The target was UPF0102 protein Mb2922c from Mycobacterium bovis, with the sequence: MTTLKTMTRVQLGAMGEALAVDYLTSMGLRILNRNWRCRYGELDVIACDAATRTVVFVEVKTRTGDGYGGLAHAVTERKVRRLRRLAGLWLADQEERWAAVRIDVIGVRVGPKNSGRTPELTHLQGIG

The starting design was a minibinder of 68 residues: QSLDDDEFFLNGGHITVPRRLPGGKYSYMTIEQSKDDKDKVFVRIVNAEGEIEEIYIPKSELSDKILQ

This is the structural model for those sequences.
Amino acid sequence: MTTLKTMTRVQLGAMGEALAVDYLTSMGLRILNRNWRCRYGELDVIACDAATRTVVFVEVKTRTGDGYGGLAHAVTERKVRRLRRLAGLWLADQEERWAAVRIDVIGVRVGPKNSGRTPELTHLQGIG
Amino acid sequence: QSLDDDEFFLNGGHITVPRRLPGGKYSYMTIEQSKDDKDKVFVRIVNAEGEIEEIYIPKSELSDKILQ
Repeated sequence: MTTLKTMTRVQLGAMGEALAVDYLTSMGLRILNRNWRCRYGELDVIACDAATRTVVFVEVKTRTGDGYGGLAHAVTERKVRRLRRLAGLWLADQEERWAAVRIDVIGVRVGPKNSGRTPELTHLQGIG
Repeated sequence: QSLDDDEFFLNGGHITVPRRLPGGKYSYMTIEQSKDDKDKVFVRIVNAEGEIEEIYIPKSELSDKILQ
């Protein structure tokens, strides 16, 4: 297993996304797509809640260390607009109809050496 | 510009902070807008034994440690 403090940015992002997917699945969501790309960018995780017929577009942000990391401070109006645009493009490509659309952010903080072993996960539901 | 914490909660946003427990179970803390006070959030914490702690705290007292 790669240690947390020696991981590359690519390895860190992949681990954070996997942790987010495990969490989303544990909450009862079904994963529809991962790393969907278009001209304007990428959607990290696309999931749905079948009970409410809600599609959920999830941005995953992974970071290391015990430094400052508040998720609310990291989410900007420009970023929300970008995610909303990308969500619209994905939806236009689908035949399935959804009753609701939601945009979420999951922050994954992988701990420094002295803080413990379990990554910390924060889920912001309904940012846009 | 950053999203305002007040706007996020008032528009129905909420935060879930899961904690993985031994045996693959989860405990979790949820944070959402207080129904009775626009300047407070309602925090619910479910511990390992299924016991529930519920508190109201001012939004100004939310910290990066809580929101990590």

The site on the target comprised a strand running from L121 to Q125, the loop residues G126 and I127 beyond it, a helical face bearing D22, Y23, S26 and M27, and a stretch of loop and helix from G70 to E77, together with the strand residues R63 and R109. All structures and effects on binding described here were computed rather than measured, and may be in error. Each mutant was made from, and compared with, the best design up to that point, termed the current lead.

The edit Q1M produced no appreciable departure from the starting design in predicted affinity. At the binder's N-terminus, Q1 had formed a main-chain hydrogen bond with target E77. Methionine bonded to the backbone of target A72 instead, and binder L3 lost its packing against target V75. The terminal loop appeared able to exchange one anchor for another at little cost.

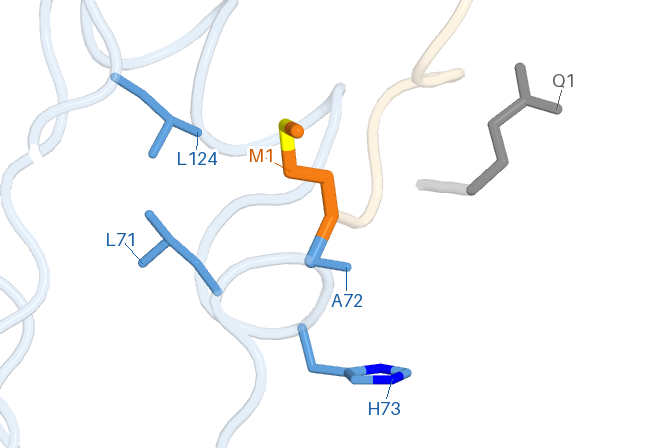
The Q1M edit near target L71, A72, H73 and L124, with the old side chain in gray, the new one in orange and target residues in blue. These views use one predicted model apiece and draw its polar contacts as dashes; the text follows the consensus of the predictions, so the two can differ.

As for S2T, the binder was predicted to bind about as well as before. Serine at this loop position only grazed target A72, H73 and V75, and threonine did the same. The added methyl group found no firmer contact.

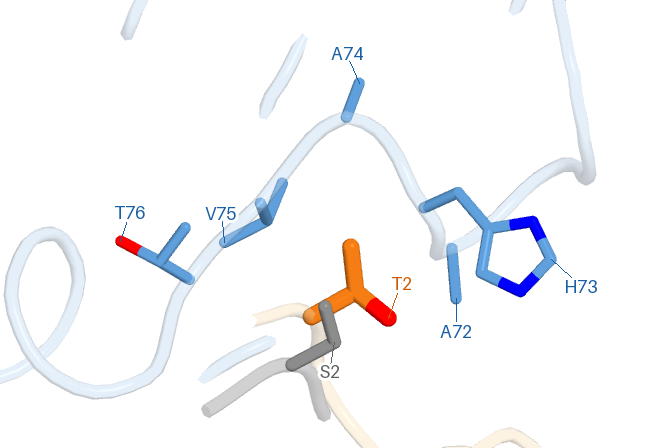
The S2T edit beside target residues A72 to T76.

Modelling suggested that Q1Y had little effect on recognition of the target. The backbone hydrogen bond to target E77 was lost, and the tyrosine lay only loosely against A72, V75, E77 and I127. Elsewhere, binder L3 moved its packing from target V75 to A72, and binder L67 came to rest on target Y68, which may have offset the loss.

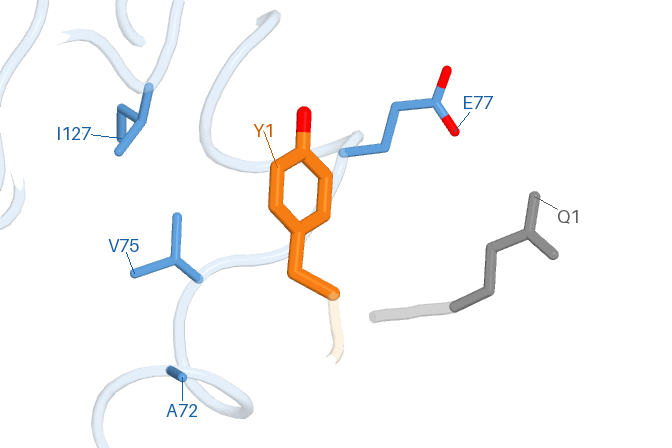
The Q1Y edit with target A72, V75, E77 and I127.

Predicted binding after Q1D was essentially unchanged. Aspartate retained the hydrogen bond to target E77, which joined two backbones and required no particular side chain. Since aliphatic, aromatic and acidic replacements had all been tolerated, the side chain at binder position 1 probably contributed little.

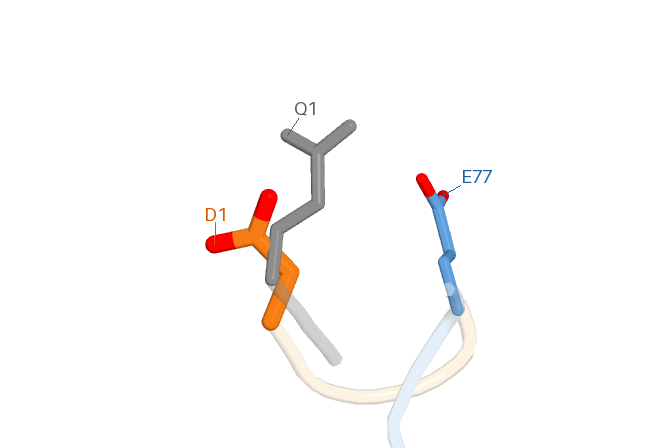
The Q1D edit next to target E77.

On evaluation, the I15Y mutant was predicted to bind more weakly than the current lead, which was still the starting design. I15, in the binder's first strand, had packed against target L124, whereas the mutant could not be placed on the target with confidence. A plausible reading was that the long, rigid ring and its hydroxyl fitted poorly where two aliphatic side chains had met.

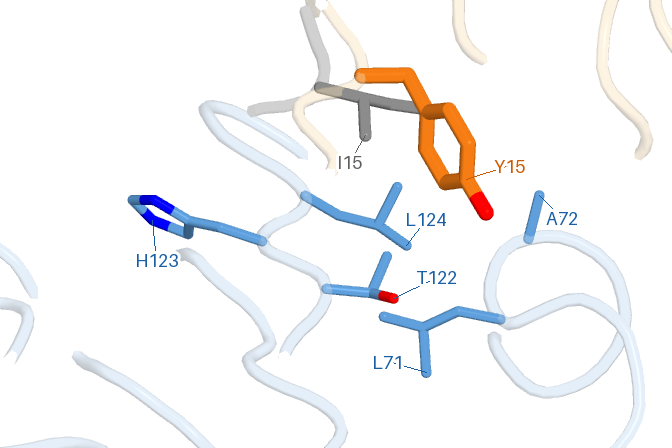
The I15Y edit among target L71, A72, T122, H123 and L124.

The conclusion for P18V was that modelled binding held steady. P18, in the same strand, had rested on target Y23 and L121. Valine kept the Y23 contact and replaced the packing on L121 with a main-chain hydrogen bond, perhaps using the amide hydrogen that proline lacks. The binder also shifted, bringing its V17 against target E120 and T122 and its R19 against E120, while its F8 left target L124. These gains and losses apparently cancelled.

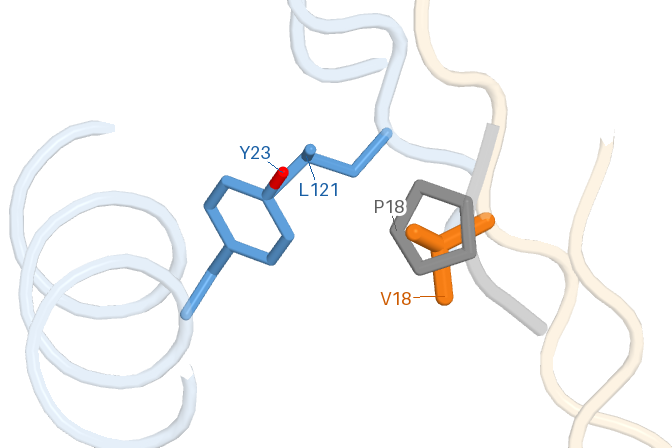
The P18V edit with target Y23 and L121.

The edit G13S brought a decline from the current lead in computed affinity. G13 sat in the loop just before the binder's first strand and made only glancing contact with target Q125 and G126. With serine there, no reliable bound arrangement emerged. So light a contact did not explain the decline, although glycine may have allowed a backbone conformation or a close approach that a side chain obstructed.

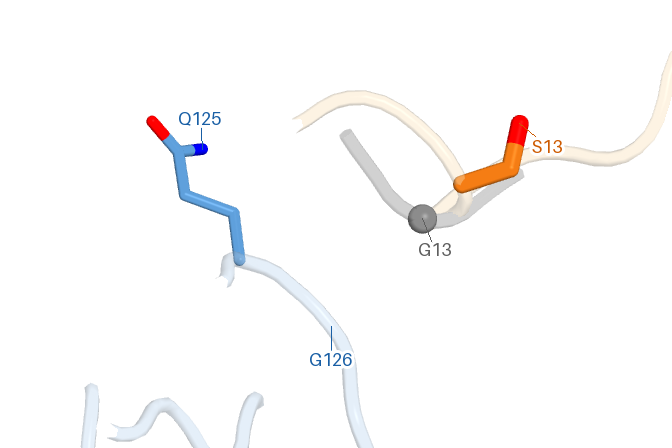
The G13S mutant superimposed on the earlier pose, near target Q125 and G126.

In the case of Q68D, the binder was expected to bind much as it had before. The backbone hydrogen bond between its C-terminal Q68 and target R63 disappeared, and aspartate merely brushed target G69. The new negative charge formed no salt bridge with R63, and the original bond appeared dispensable.

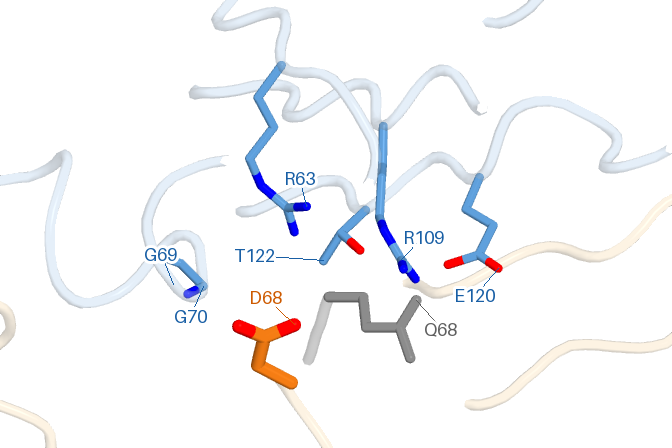
The Q68D edit with target R63, G69, G70, R109, E120 and T122.

The calculations indicated that H14K enhanced recognition of the target. H14, in the binder's first strand, had engaged target Q125 through a main-chain hydrogen bond, a second hydrogen bond and packing. Lysine preserved the main-chain bond and the packing but gave up the second bond, so the contacts alone did not account for the gain. Its flexibility or positive charge may have suited this surface better. The H14K mutant became the current lead.

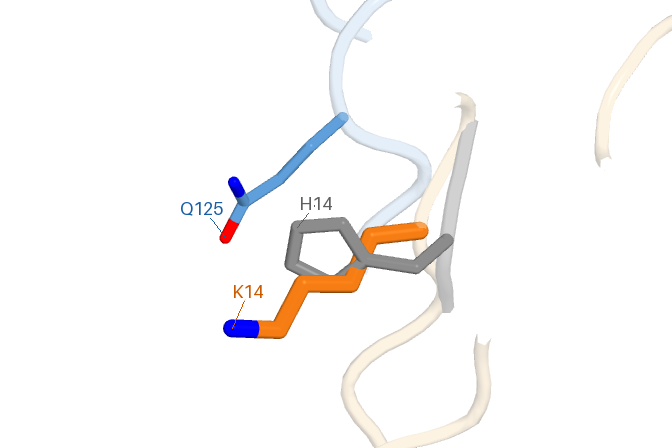
The H14K edit beside target Q125.

Binding after S2M remained, by prediction, at the level of this new lead. Where serine had only skirted target A72, H73, V75 and T76, the longer methionine packed against H73. Binder Y26 meanwhile lost its packing on target Y23, possibly balancing the new contact, and the edit was not retained.

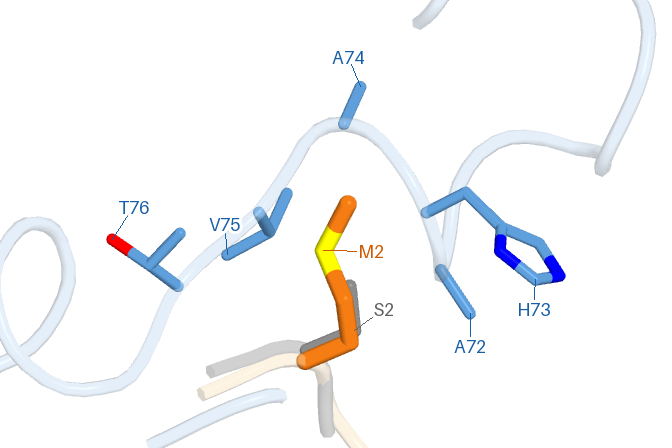
The S2M edit alongside target residues A72 to T76.

When evaluated, the L67F mutant was computed to bind about as strongly as the current lead. L67, in the binder's C-terminal loop, had lain against target Y68. Phenylalanine did not pair with that aromatic ring and made only marginal contact with target A72, which suggested that the packing on Y68 had been worth little.

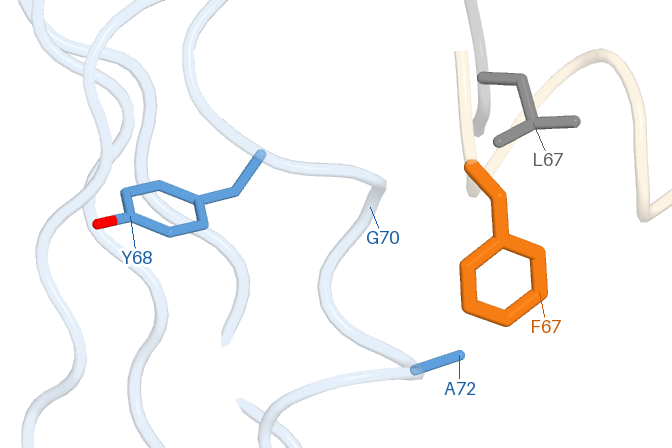
The L67F edit with target Y68, G70 and A72.

For V17W, the finding was that predicted binding improved. V17, in the binder's first strand, had scarcely reached target L121 and T122, whereas tryptophan packed against T122. The broad indole ring probably spanned a gap that valine was too short to fill. This edit was carried forward with H14K.

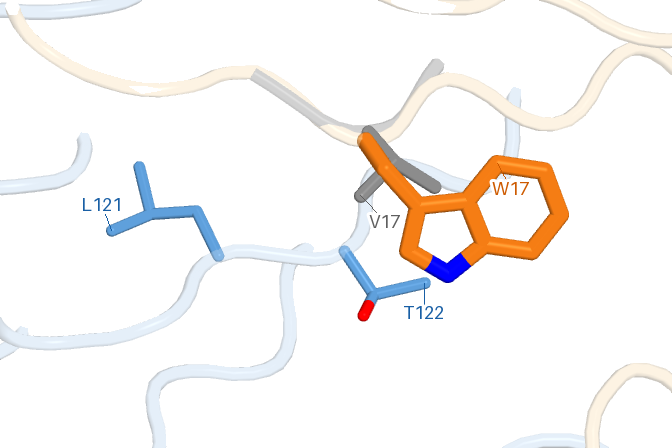
The V17W edit near target L121 and T122.

The edit F8A caused a steep decline from the current lead in predicted affinity. F8 projected from the binder's first helix onto target L124 and I127, and the alanine mutant had no well-defined position on the target. Cutting the side chain back to a methyl group presumably left these hydrophobic residues uncovered and removed a principal anchor.

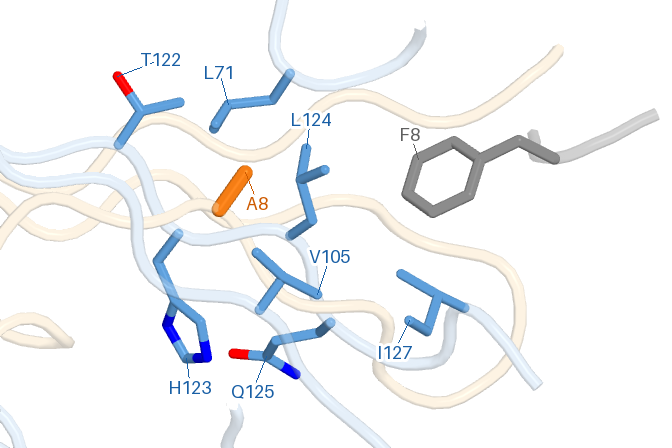
The F8A mutant superimposed on the earlier pose, with target L71, V105, T122 to Q125, and I127.

With D5L, the binder was predicted to bind far better. Neither aspartate nor leucine at this position in the first helix made persistent contact with the target. The gains lay elsewhere: binder F8 packed on target Q125, binder W17 formed a hydrogen bond to target T122, and binder L67 formed a main-chain hydrogen bond with target L71. The effect was therefore probably indirect. Leucine favors helices more than aspartate does and may have steadied the one carrying F8, while also removing a charge from an acidic run of the binder. D5L joined H14K and V17W in the current lead.

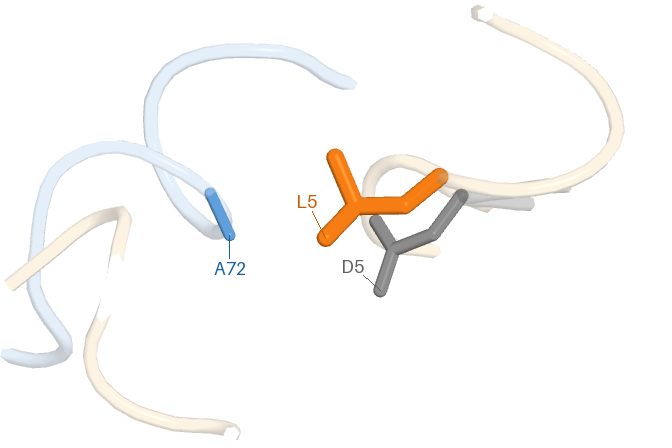
The D5L edit, shown with target A72.

Modelling suggested that S2K left recognition of the target largely unaffected. In the current lead, S2 already rested on target H73, and lysine extended this packing to A72. However, binder L3 lost its backbone hydrogen bond with target V75. As with methionine, a longer side chain added local contact without a net advantage, and serine was kept.

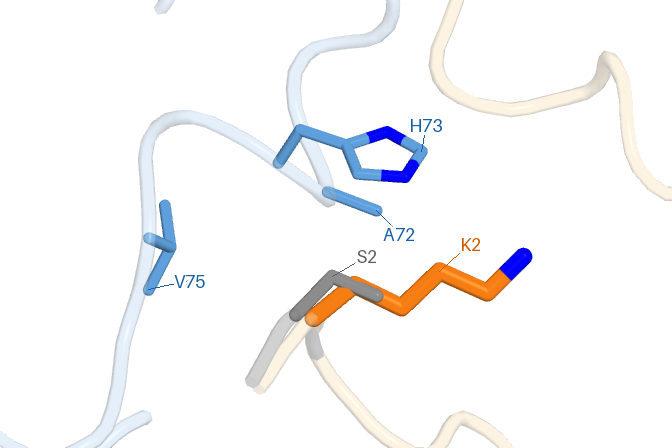
The S2K edit with target A72, H73 and V75.

Computed binding after K14D was greatly reduced. K14 had packed on target Q125 and bonded to its backbone, but the aspartate mutant yielded no dependable model of the complex. Aspartate is short, negatively charged and poorly suited to strands, and any of these properties could have disturbed the pairing. The order of lysine, then histidine, then aspartate was consistent with a preference for positive charge, although no salt bridge was seen at this position.

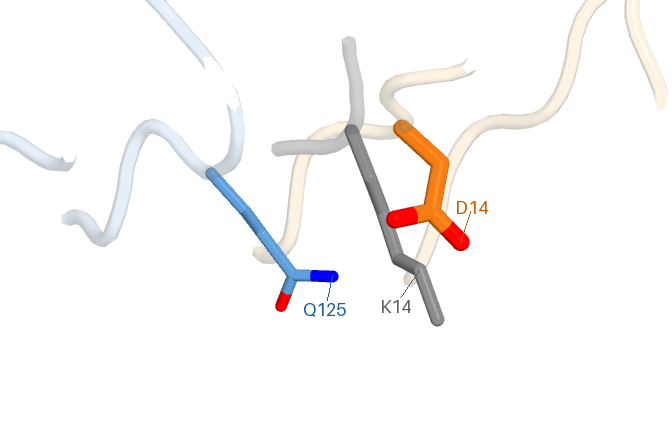
The K14D mutant superimposed on the earlier pose, beside target Q125.

On assessment, the W17T mutant was expected to bind more weakly than the current lead. Tryptophan had both packed against target T122 and hydrogen bonded to it, while threonine, like the similarly sized valine, came only into faint contact with L121 and T122. New packing of binder L67 on target L71 and L124 evidently did not compensate. This supported the inference that position 17 needed reach, for which a hydroxyl group was no substitute.

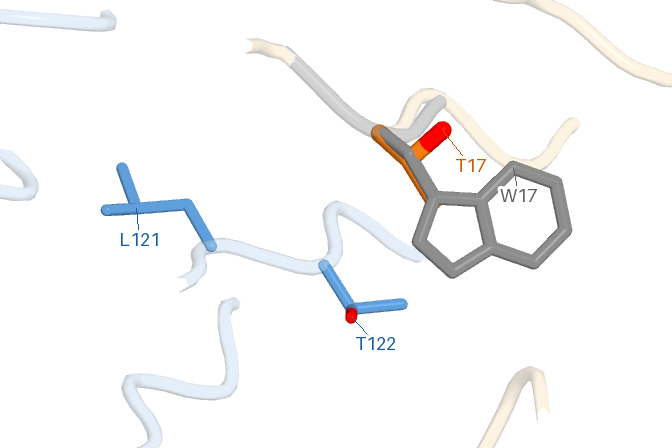
The W17T edit near target L121 and T122.

The best design overall was D5L+H14K+V17W, which had a confidently modelled interface and was predicted to bind far better than the starting design. Its sequence was: QSLDLDEFFLNGGKITWPRRLPGGKYSYMTIEQSKDDKDKVFVRIVNAEGEIEEIYIPKSELSDKILQ

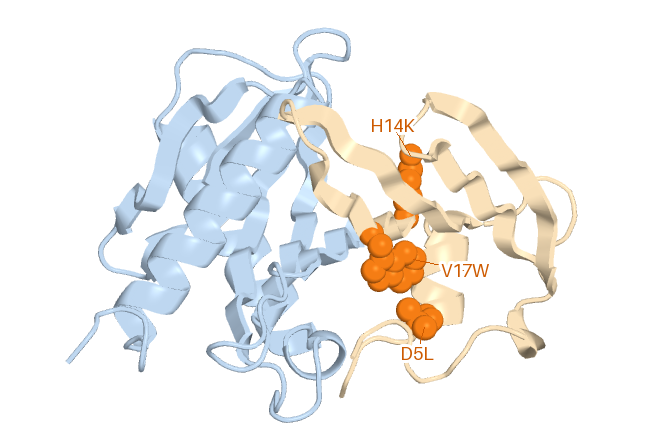
The whole final complex, with the target in pale blue, the binder in pale orange and the side chains of D5L+H14K+V17W as orange spheres.

Taken together, the predictions favored a binder that laid a strand along target residues L121 to Q125, with binder K14 and T16 bonded to the backbones of target Q125 and H123, respectively. Along the binder strand they favored a long, positively charged residue at position 14, an aliphatic one at 15 against target L124, and a large aromatic one at 17 against target T122. In the first helix they favored phenylalanine at 8, covering target L124, Q125 and I127, and leucine over aspartate at 5, despite its lack of steady contact. On the target's helical face, binder P18 packed on Y23, a role that valine also filled. Binder R20 formed a salt bridge with target D22, and binder Y26 bonded to D22 while covering target Y23, S26 and M27, though neither position was varied.

The predictions disfavored alanine at binder position 8 and aspartate at 14 most strongly, followed by serine in place of G13, tyrosine at 15 and short side chains at 17. Terminal positions 1, 2, 67 and 68 accepted every replacement tried but offered no clear gain in predicted binding.